Editing an antibody Fv against Vibrio ABC-three component system middle component 2

The target was ABC-three component system middle component 2 from Vibrio, possibly a single domain of it: MEILANFSNEGVFNTELEAGVRAICVLNEIYPKAIDIDIILKSDYMIVYSSDFNGPESIHQHIPNRKFALDVRYQVVKNGLELMKNFDMVEVVPTSNGLAYRATESVSPYLRLMTSPYSKKLIHNASWVSNLINSEEILNW

The starting Fv, numbered sequentially along each chain, was: VH: EVQLVQSGAEVKKPGSSVKVSCKASGYTFTEYLIHWVRQAPGQGLEWIGEIFPKDGWTKYNQKFKDRATLTVDKSTSTAYMELSSLRSEDTAVYYCAREGEYYNFNILVVWGQGTLVTVSS VL: DIQMTQSPSSVSASVGDRVTITCKASQSISKNLAWYQQKPGKSPKLLIYKVGNLQSGVPSRFSDSGSGTDFTLTISSLQPEDFATYFCQQALNAPLTFGGGTKVEIK

Here is the predicted structure of the unmutated complex.
């Protein structure tokens, strides 16, 4: 996939790196807001399969019966967030509702370097998902 | 107790500037957005903008973008709102307010006592 | 920008009366709304946020309802200390915008 090619120097962690990049795209759009991992997980799914939610064109083709993917997706997203924290792209914010995540100032310059058609579609879908976060519609999913 | 304590009333001439302070206490100043809202005498409330004290990130109401400047001093836990090129219609009470906790974005939970700015010739 | 239209502009009521105040958004804001009380010479005080969430210390006689564009604040049994002006505010997007206010006068 083109996103994996954009992170070829991170090939050992491609799936986790992809999830981390999708997360910082969303977190950058809502800055300086912080959201917990459950909302980030929903955002990750909606970015990839956005047409299933009346959104922009999906990044990946939807595969029916993906129930096992949600459990695996949670761990991939969690590991992706830890990777982004190690890259200083994400900070952890303690809240009354548990741990939340916020983009750092390093994210916006990094995302401006992402100019491929796949990256532009990713950023576009992240912007759409940010509107769902702001309106709280994402909580209905 | 979370508190926001604002500077005292100001009387200004048209064309000058005013800088209102808002000293925060009782919470971690850098972790919550501070909003600025004004109220002309006998009128409703008008949002000026917001600032994130951690890094100085701001967003302004377009109406004020060219004249309003929001800043913070993290060492004193104080937010500032400066309004330049004052006009008589800028006569109002100016409030600072702190945003709510997690996922209560744009909810103004704690308010300063207000600062009356009077612009008259 | 999202415009908030509040009605009535004023209401005169007696202690014990039920008072209702309405607020209409120019576009859907889901449940992203706040209600504030302002007494003369004082700053606004948050009453209810995100429809149905009473701020700590606010009496249970205050309640609200609504979603989308139409919202209502209710005071079930008006008390003398409820004399004030009430504002709604949309919390969805900047610029944050407020209703014009409703002055509640105690007879």
């Amino acid at each position: 996939m083109e996103i994996l090619a954009n992170f070829s120097n991170e090939g050992v962690f491609n799936t986790e790196l992809e999830a981390g990049v999708r997360a910082i795209c969303v977190l950058n759009e809502i800055y300086p807001k912080a959201i917990d991992i459950d909302i980030i997980l929903k955002s990750d799914y909606m970015i990839v399969y956005s047409s299933d939610f009346n959104g922009p064109e999906s990044i990946h083709q939807h595969i029916p019966n993906r129930k096992f993917a949600l459990d695996v997706r949670y761990q991939v997203v969690k590991n992706g967030l830890e990777l982004m924290k190690n890259f200083d792209m994400v900070e952890v914010v303690p809240t009354s509702n548990g741990l939340a995540y916020r983009a750092t100032e390093s994210v916006s310059p990094y995302l401006r370097l992402m100019t491929s058609p796949y990256s532009k579609k990713l950023i576009h879908n992240a912007s759409w998902v940010s509107n769902l976060i702001n309106s709280e519609e994402i909580l209905n999913w | 107790e979370v508190q926001l304590v604002q500077s005292g009333a100001e009387v200004k001439k048209p064309g000058s500037s005013v800088k209102v302070s808002c000293k925060a206490s009782g919470y971690t100043f850098t972790e919550y957005l501070i909003h600025w809202v004004r109220q002309a005498p006998g009128q409703g409330l008008e949002w000026i903008g917001e600032i994130f004290p951690k890094d100085g990130w701001t967003k302004y109401n377009q109406k004020f973008k060219d004249r309003a400047t929001l800043t913070v001093d993290k060492s004193t836990s104080t937010a500032y709102m400066e309004l330049s090129s004052l006009r008589s219609e800028d006569t109002a009470v100016y409030y600072c307010a702190r945003e709510g906790e997690y996922y209560n974005f744009n909810i103004l939970v704690v308010w300063g006592q207000g600062t009356l700015v009077t612009v008259s010739s | 920008d999202i415009q908030m239209t509040q009605s009535p502009s004023s209401v005169s009521a007696s202690v014990g009366d039920r008072v209702t105040i309405t607020c209409k958004a120019s576009q859907s804001i889901s449940k992203n709304l706040a209600w504030y009380q302002q007494k003369p010479g004082k700053s606004p005080k948050l009453l209810i946020y995100k429809v149905g969430n009473l701020q700590s210390g606010v009496p249970s006689r205050f309640s609200d309802s609504g979603s989308g564009t139409d919202f209502t604040l209710t005071i079930s049994s008006l008390q003398p200390e409820d004399f004030a002006t009430y504002f709604c505010q949309q919390a969805l997007n900047a610029p944050l915008t407020f209703g014009g206010g409703t002055k509640v006068e105690i007879k």

No binding measurements enter this account; the structures and outcomes are all predictions.

When heavy L33D was introduced in the first trial, the predicted complex with the target was far weaker. Heavy L33, in CDR-H1, had rested against target P32, and with aspartate there the Fv could not be placed reliably on the target. A proline ring offers a carboxylate nothing in return for its lost water, which was the likely problem. The starting design remained the running best.

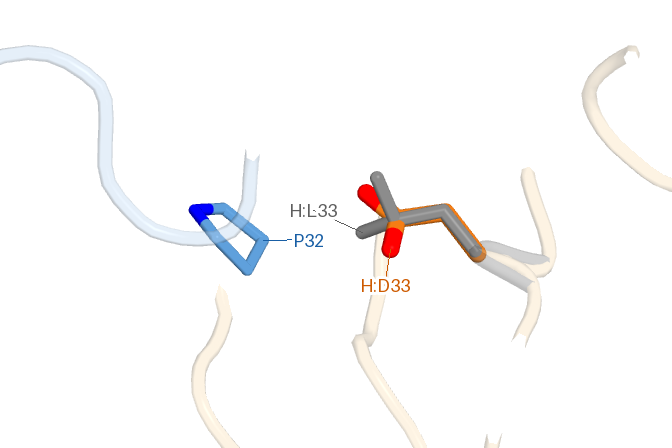
Heavy L33D laid onto the earlier design's pose beside target P32, with the old side chain in gray, the new one in orange and the target in blue. In every panel, a dashed line is a polar contact in that particular model; the text goes by what most predictions agree on, which may be fewer bonds.

With heavy F105N, in CDR-H3, the direction of predicted binding was steeply downward. The asparagine still lay against target K33, as the phenylalanine had, but its surroundings shifted. Heavy E99 gained a salt bridge to target K33, while heavy Y102 lost its hydrogen bonds to target D36 and heavy F52 came away from target Y31. A small polar side chain apparently could not seat the loop as the ring did, and the edit was dropped.

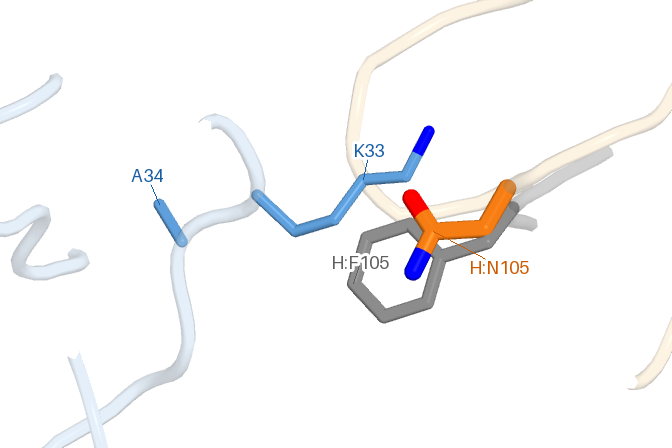
Heavy F105N with target K33 and A34.

After light L92S, in CDR-L3, the binder was predicted to hold the target more loosely than the running best did. The leucine had covered target N134 and S135, which the serine only grazed. Light N32 picked up target E136, and heavy Y103 lost its hold on target I133. The simplest reading was that even this polar patch rewarded a side chain large enough to reach it, and leucine stayed.

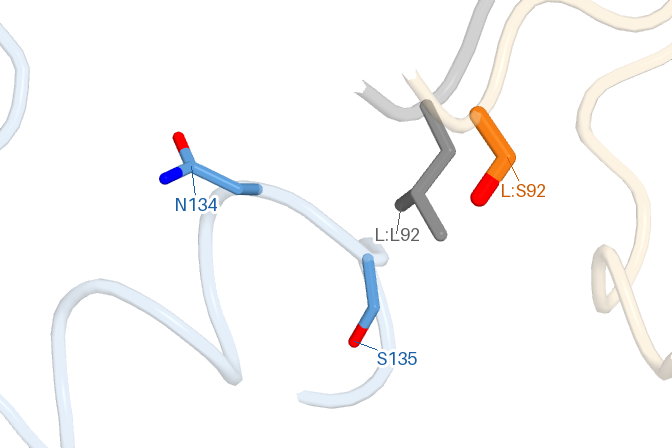
Light L92S with target N134 and S135.

When heavy F105W was introduced into the running best, predicted binding improved. The phenylalanine had reached only target K33, whereas the tryptophan kept that contact and extended to target I35 and I133. Heavy Y103 gave up target I133 and E136, including a backbone hydrogen bond to the former, but burying the larger ring against the isoleucines seemed to outweigh that. The edit was carried forward.

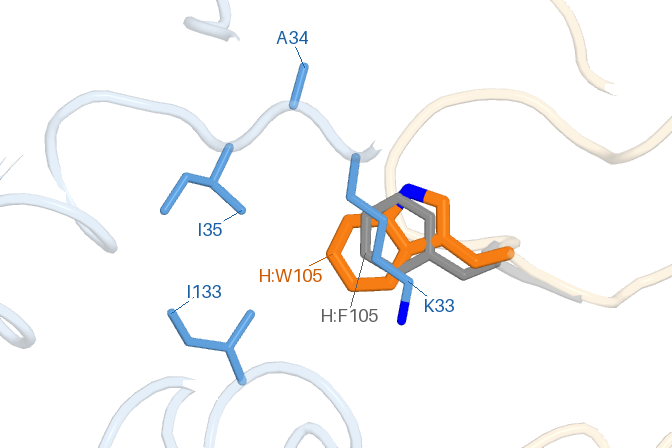
Heavy F105W with target K33, A34, I35 and I133.

When heavy Y103F, W105Q and I107L went into CDR-H3 together, the modelled complex was far weaker. Heavy Y103 had lain against target I39 and L139, and heavy W105 against target K33, I35 and I133, while heavy I107 had made no consistent contact. The variant had no dependable binding geometry from which to read new contacts. Losing the ring at heavy 105 was a natural suspect, given the asparagine result, but the trial could not separate the edits. None was kept.

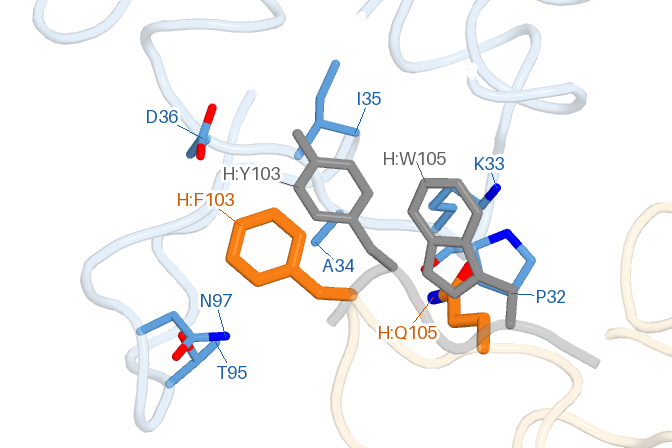
Heavy Y103F and W105Q with target P32 through D36, T95 and N97.

For light N32Q, in CDR-L1, predicted binding moved upward. The glutamine preserved the asparagine's hydrogen bond to the backbone of target S135 and also settled against target S135 and E136. Heavy Y103 regained its contact with target E136 as well. The extra methylene probably let the same amide chemistry cover more surface, and this variant became the running best.

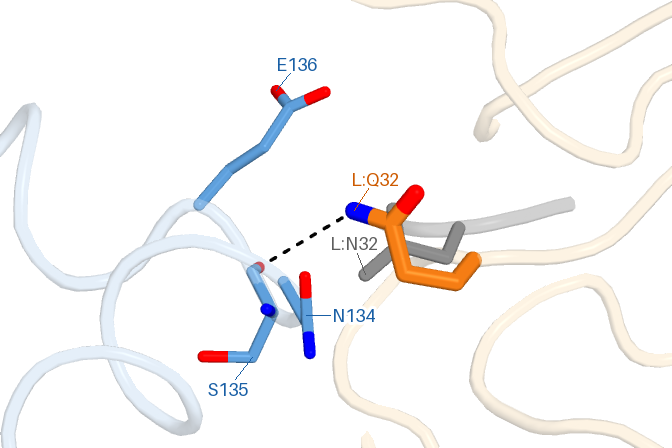
Light N32Q with target N134, S135 and E136.

After light V51T, in CDR-L2, the binder was expected to hold on about as tightly as the running best. Neither valine nor the similarly shaped threonine engaged the target consistently, so the new hydroxyl presumably had no partner there. Valine was retained.

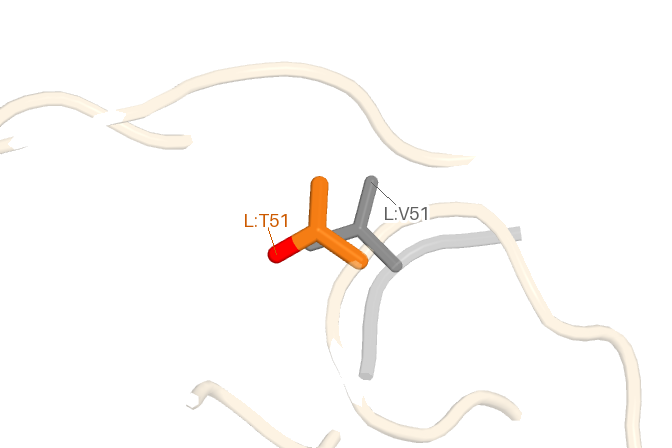
Light V51T, with no target residue near enough to be drawn.

When heavy Y102V was made in CDR-H3, computed binding held steady. The tyrosine had hydrogen bonded to the side chain and backbone of target D36 and leaned on target T95 and N97, and the valine kept only the T95 contact. Neighbouring heavy Y103, however, took over the bonds to target D36 while leaving target E136 and L139, and heavy E101 lost its hydrogen bond to target S96. One tyrosine standing in for another may have hidden the cost of the edit, which was not kept.

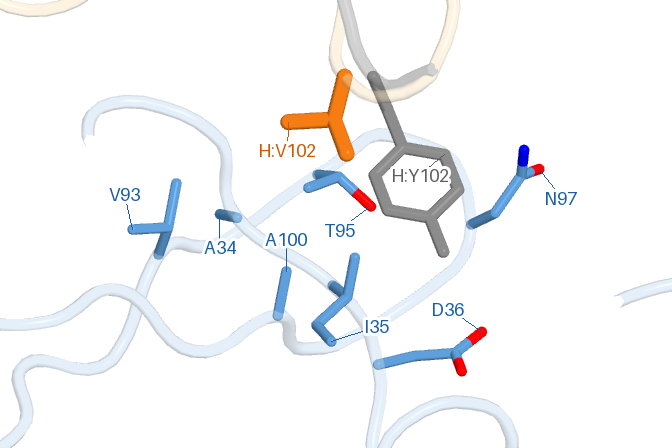
Heavy Y102V with target A34, I35, D36, V93, T95, N97 and A100.

When heavy D55S, heavy Y103M and light S30H were introduced together, the predicted complex was tighter. In CDR-H2, heavy D55 had hydrogen bonded to target Y31 but sat close to the negative charge of target E105. The serine kept that bond and lay against target E105 without the repulsion. At heavy 103, the tyrosine had touched target E136 and L139, and the flexible methionine touched target I39 and E136. Light S30 had bonded to the backbone of target S135, whereas the histidine rested on target S135 and E137 and hydrogen bonded to the latter. Heavy E101 lost its bond to target S96. Relief of repulsion and a closer fit were both plausible causes, but no edit was tested alone. All three were carried forward.

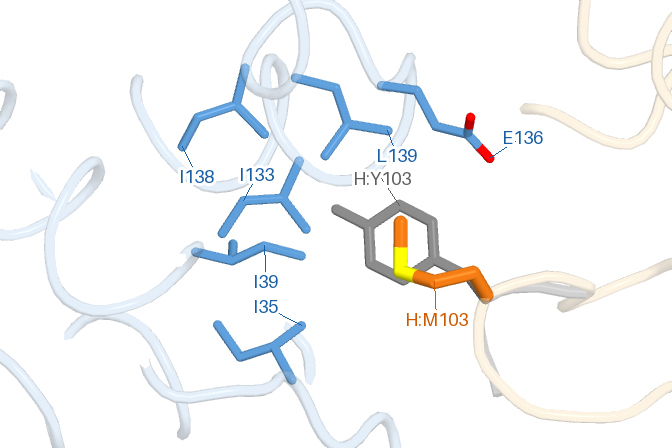
Heavy Y103M with target I35, I39, I133, E136, I138 and L139.

With light H30I, predicted binding showed no clear move in either direction. The isoleucine covered target S135 and E137 as the histidine had, but could not hydrogen bond to the glutamate. That bond therefore seemed to be worth little, and the running best kept its histidine.

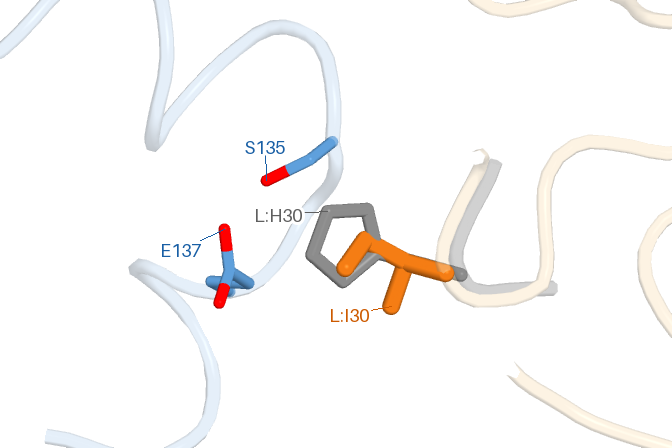
Light H30I with target S135 and E137.

After heavy S55T, the modelled grip on the target was about that of the running best. Threonine reproduced both the serine's hydrogen bond to target Y31 and its contact with target E105. Either small, neutral hydroxyl residue appeared to serve, and serine stayed.

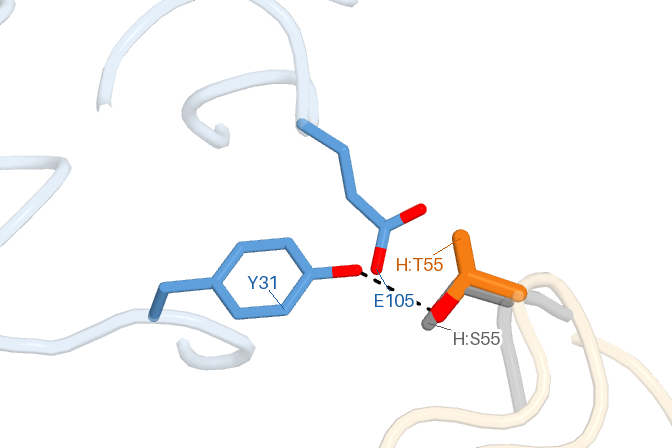
Heavy S55T with target Y31 and E105.

When heavy L33I was introduced into the running best, predicted binding was essentially unchanged. Isoleucine sat against target P32 just as leucine did. Set beside the aspartate trial, this suggested that the position needed a nonpolar side chain and cared little about its branching. Leucine was retained.

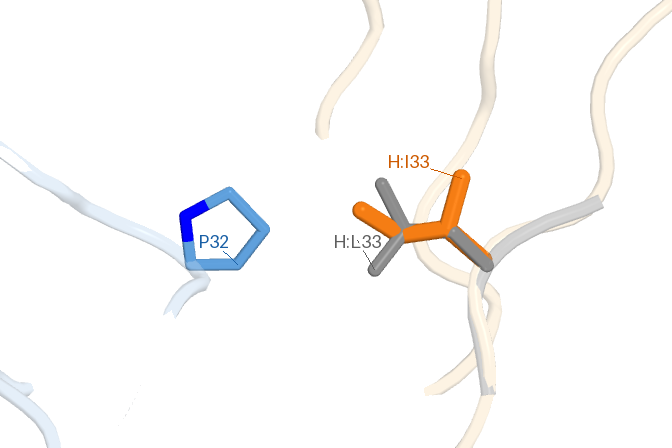
Heavy L33I with target P32.

When heavy F52D was made in CDR-H2, the computed complex was weaker. The phenylalanine had spanned target Y31, P32 and R102. The aspartate still touched the proline and formed a salt bridge to the arginine, and heavy K54 no longer sat close to that positive charge, but the contact with target Y31 was gone. The better charge pairing apparently did not repay the loss of aromatic surface, so the edit was dropped.

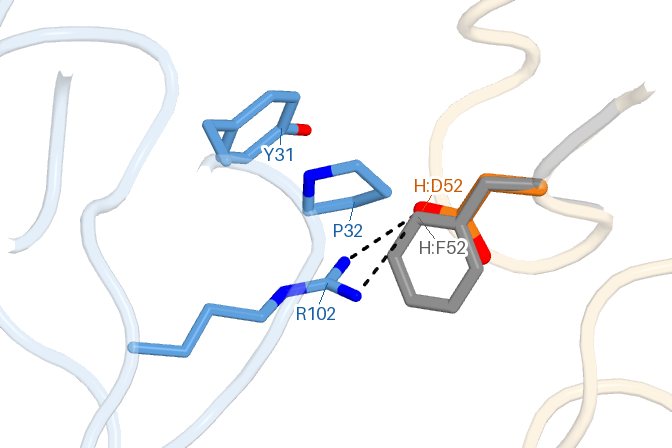
Heavy F52D with target Y31, P32 and R102.

For light H30N, predicted binding stayed level. The asparagine gave up the histidine's packing and its bond to target E137, and instead hydrogen bonded to the backbone of target S135, as the original serine had. The position seemed able to meet this edge of the site in several equivalent ways, and histidine again stayed.

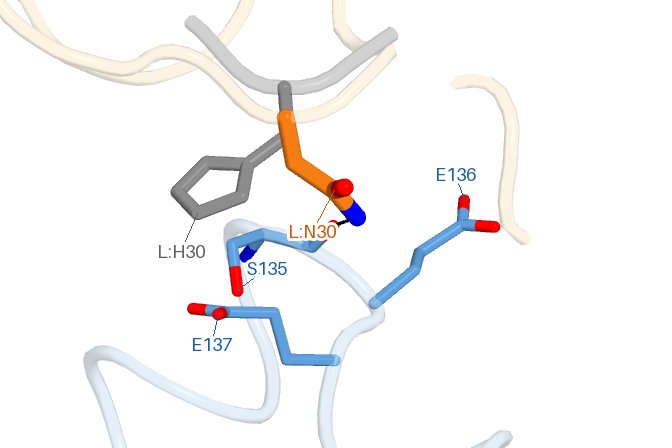
Light H30N with target S135, E136 and E137.

After heavy E31Y, in CDR-H1, the binder was predicted to hold the target about as firmly as the running best. The glutamate had formed a salt bridge with target R102 in the starting design, but by now only brushed target V93 and R102. The tyrosine in turn only skimmed target P94. One marginal contact had seemingly replaced another, and the edit was not kept.

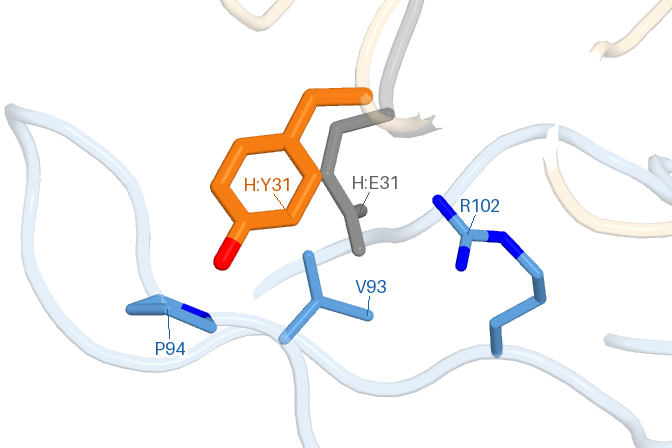
Heavy E31Y with target V93, P94 and R102.

The best design overall carried heavy D55S, Y103M and F105W with light S30H and N32Q, and was predicted to bind far better than the start, in a confidently modelled pose: VH: EVQLVQSGAEVKKPGSSVKVSCKASGYTFTEYLIHWVRQAPGQGLEWIGEIFPKSGWTKYNQKFKDRATLTVDKSTSTAYMELSSLRSEDTAVYYCAREGEYMNWNILVVWGQGTLVTVSS VL: DIQMTQSPSSVSASVGDRVTITCKASQSIHKQLAWYQQKPGKSPKLLIYKVGNLQSGVPSRFSDSGSGTDFTLTISSLQPEDFATYFCQQALNAPLTFGGGTKVEIK

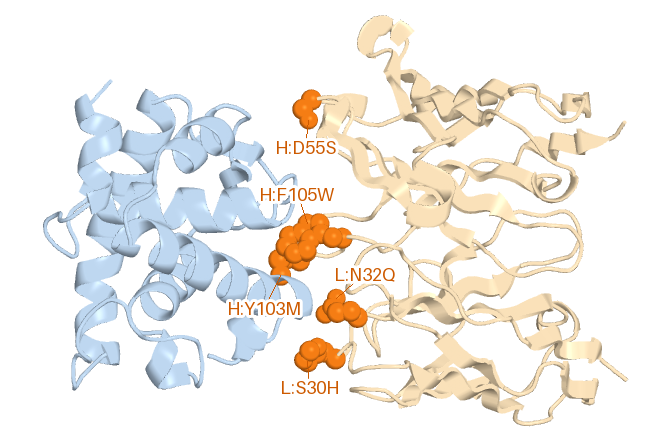
The whole final complex, with the target in pale blue, the binder in pale orange and the side chains that differ from the start as orange spheres.

The predictions favored a binder that laid aromatic and aliphatic side chains across this site. They preferred tryptophan at heavy 105 against target K33, I35 and I133, a ring at heavy 52 over target Y31 and P32, leucine or isoleucine at heavy 33 on that proline, and the bulk of leucine at light 92 against target N134 and S135. Among polar residues they favored glutamine at light 32, and were consistent with a neutral hydroxyl at heavy 55 near target E105 and a CDR-H3 tyrosine bonding to target D36. Methionine fitted at heavy 103, though its own contribution was not isolated. Heavy W57 on target Y31 and P32, and the salt bridges from heavy K54 to target E91 and light K50 to target E136, also belonged to the interface but were never edited.

Light 30, light 51 and heavy 31 tolerated what was tried. The changes to avoid, on these predictions, were aspartate at heavy 33 or 52, even with a salt bridge on offer at the latter, and smaller polar residues at heavy 105 or light 92.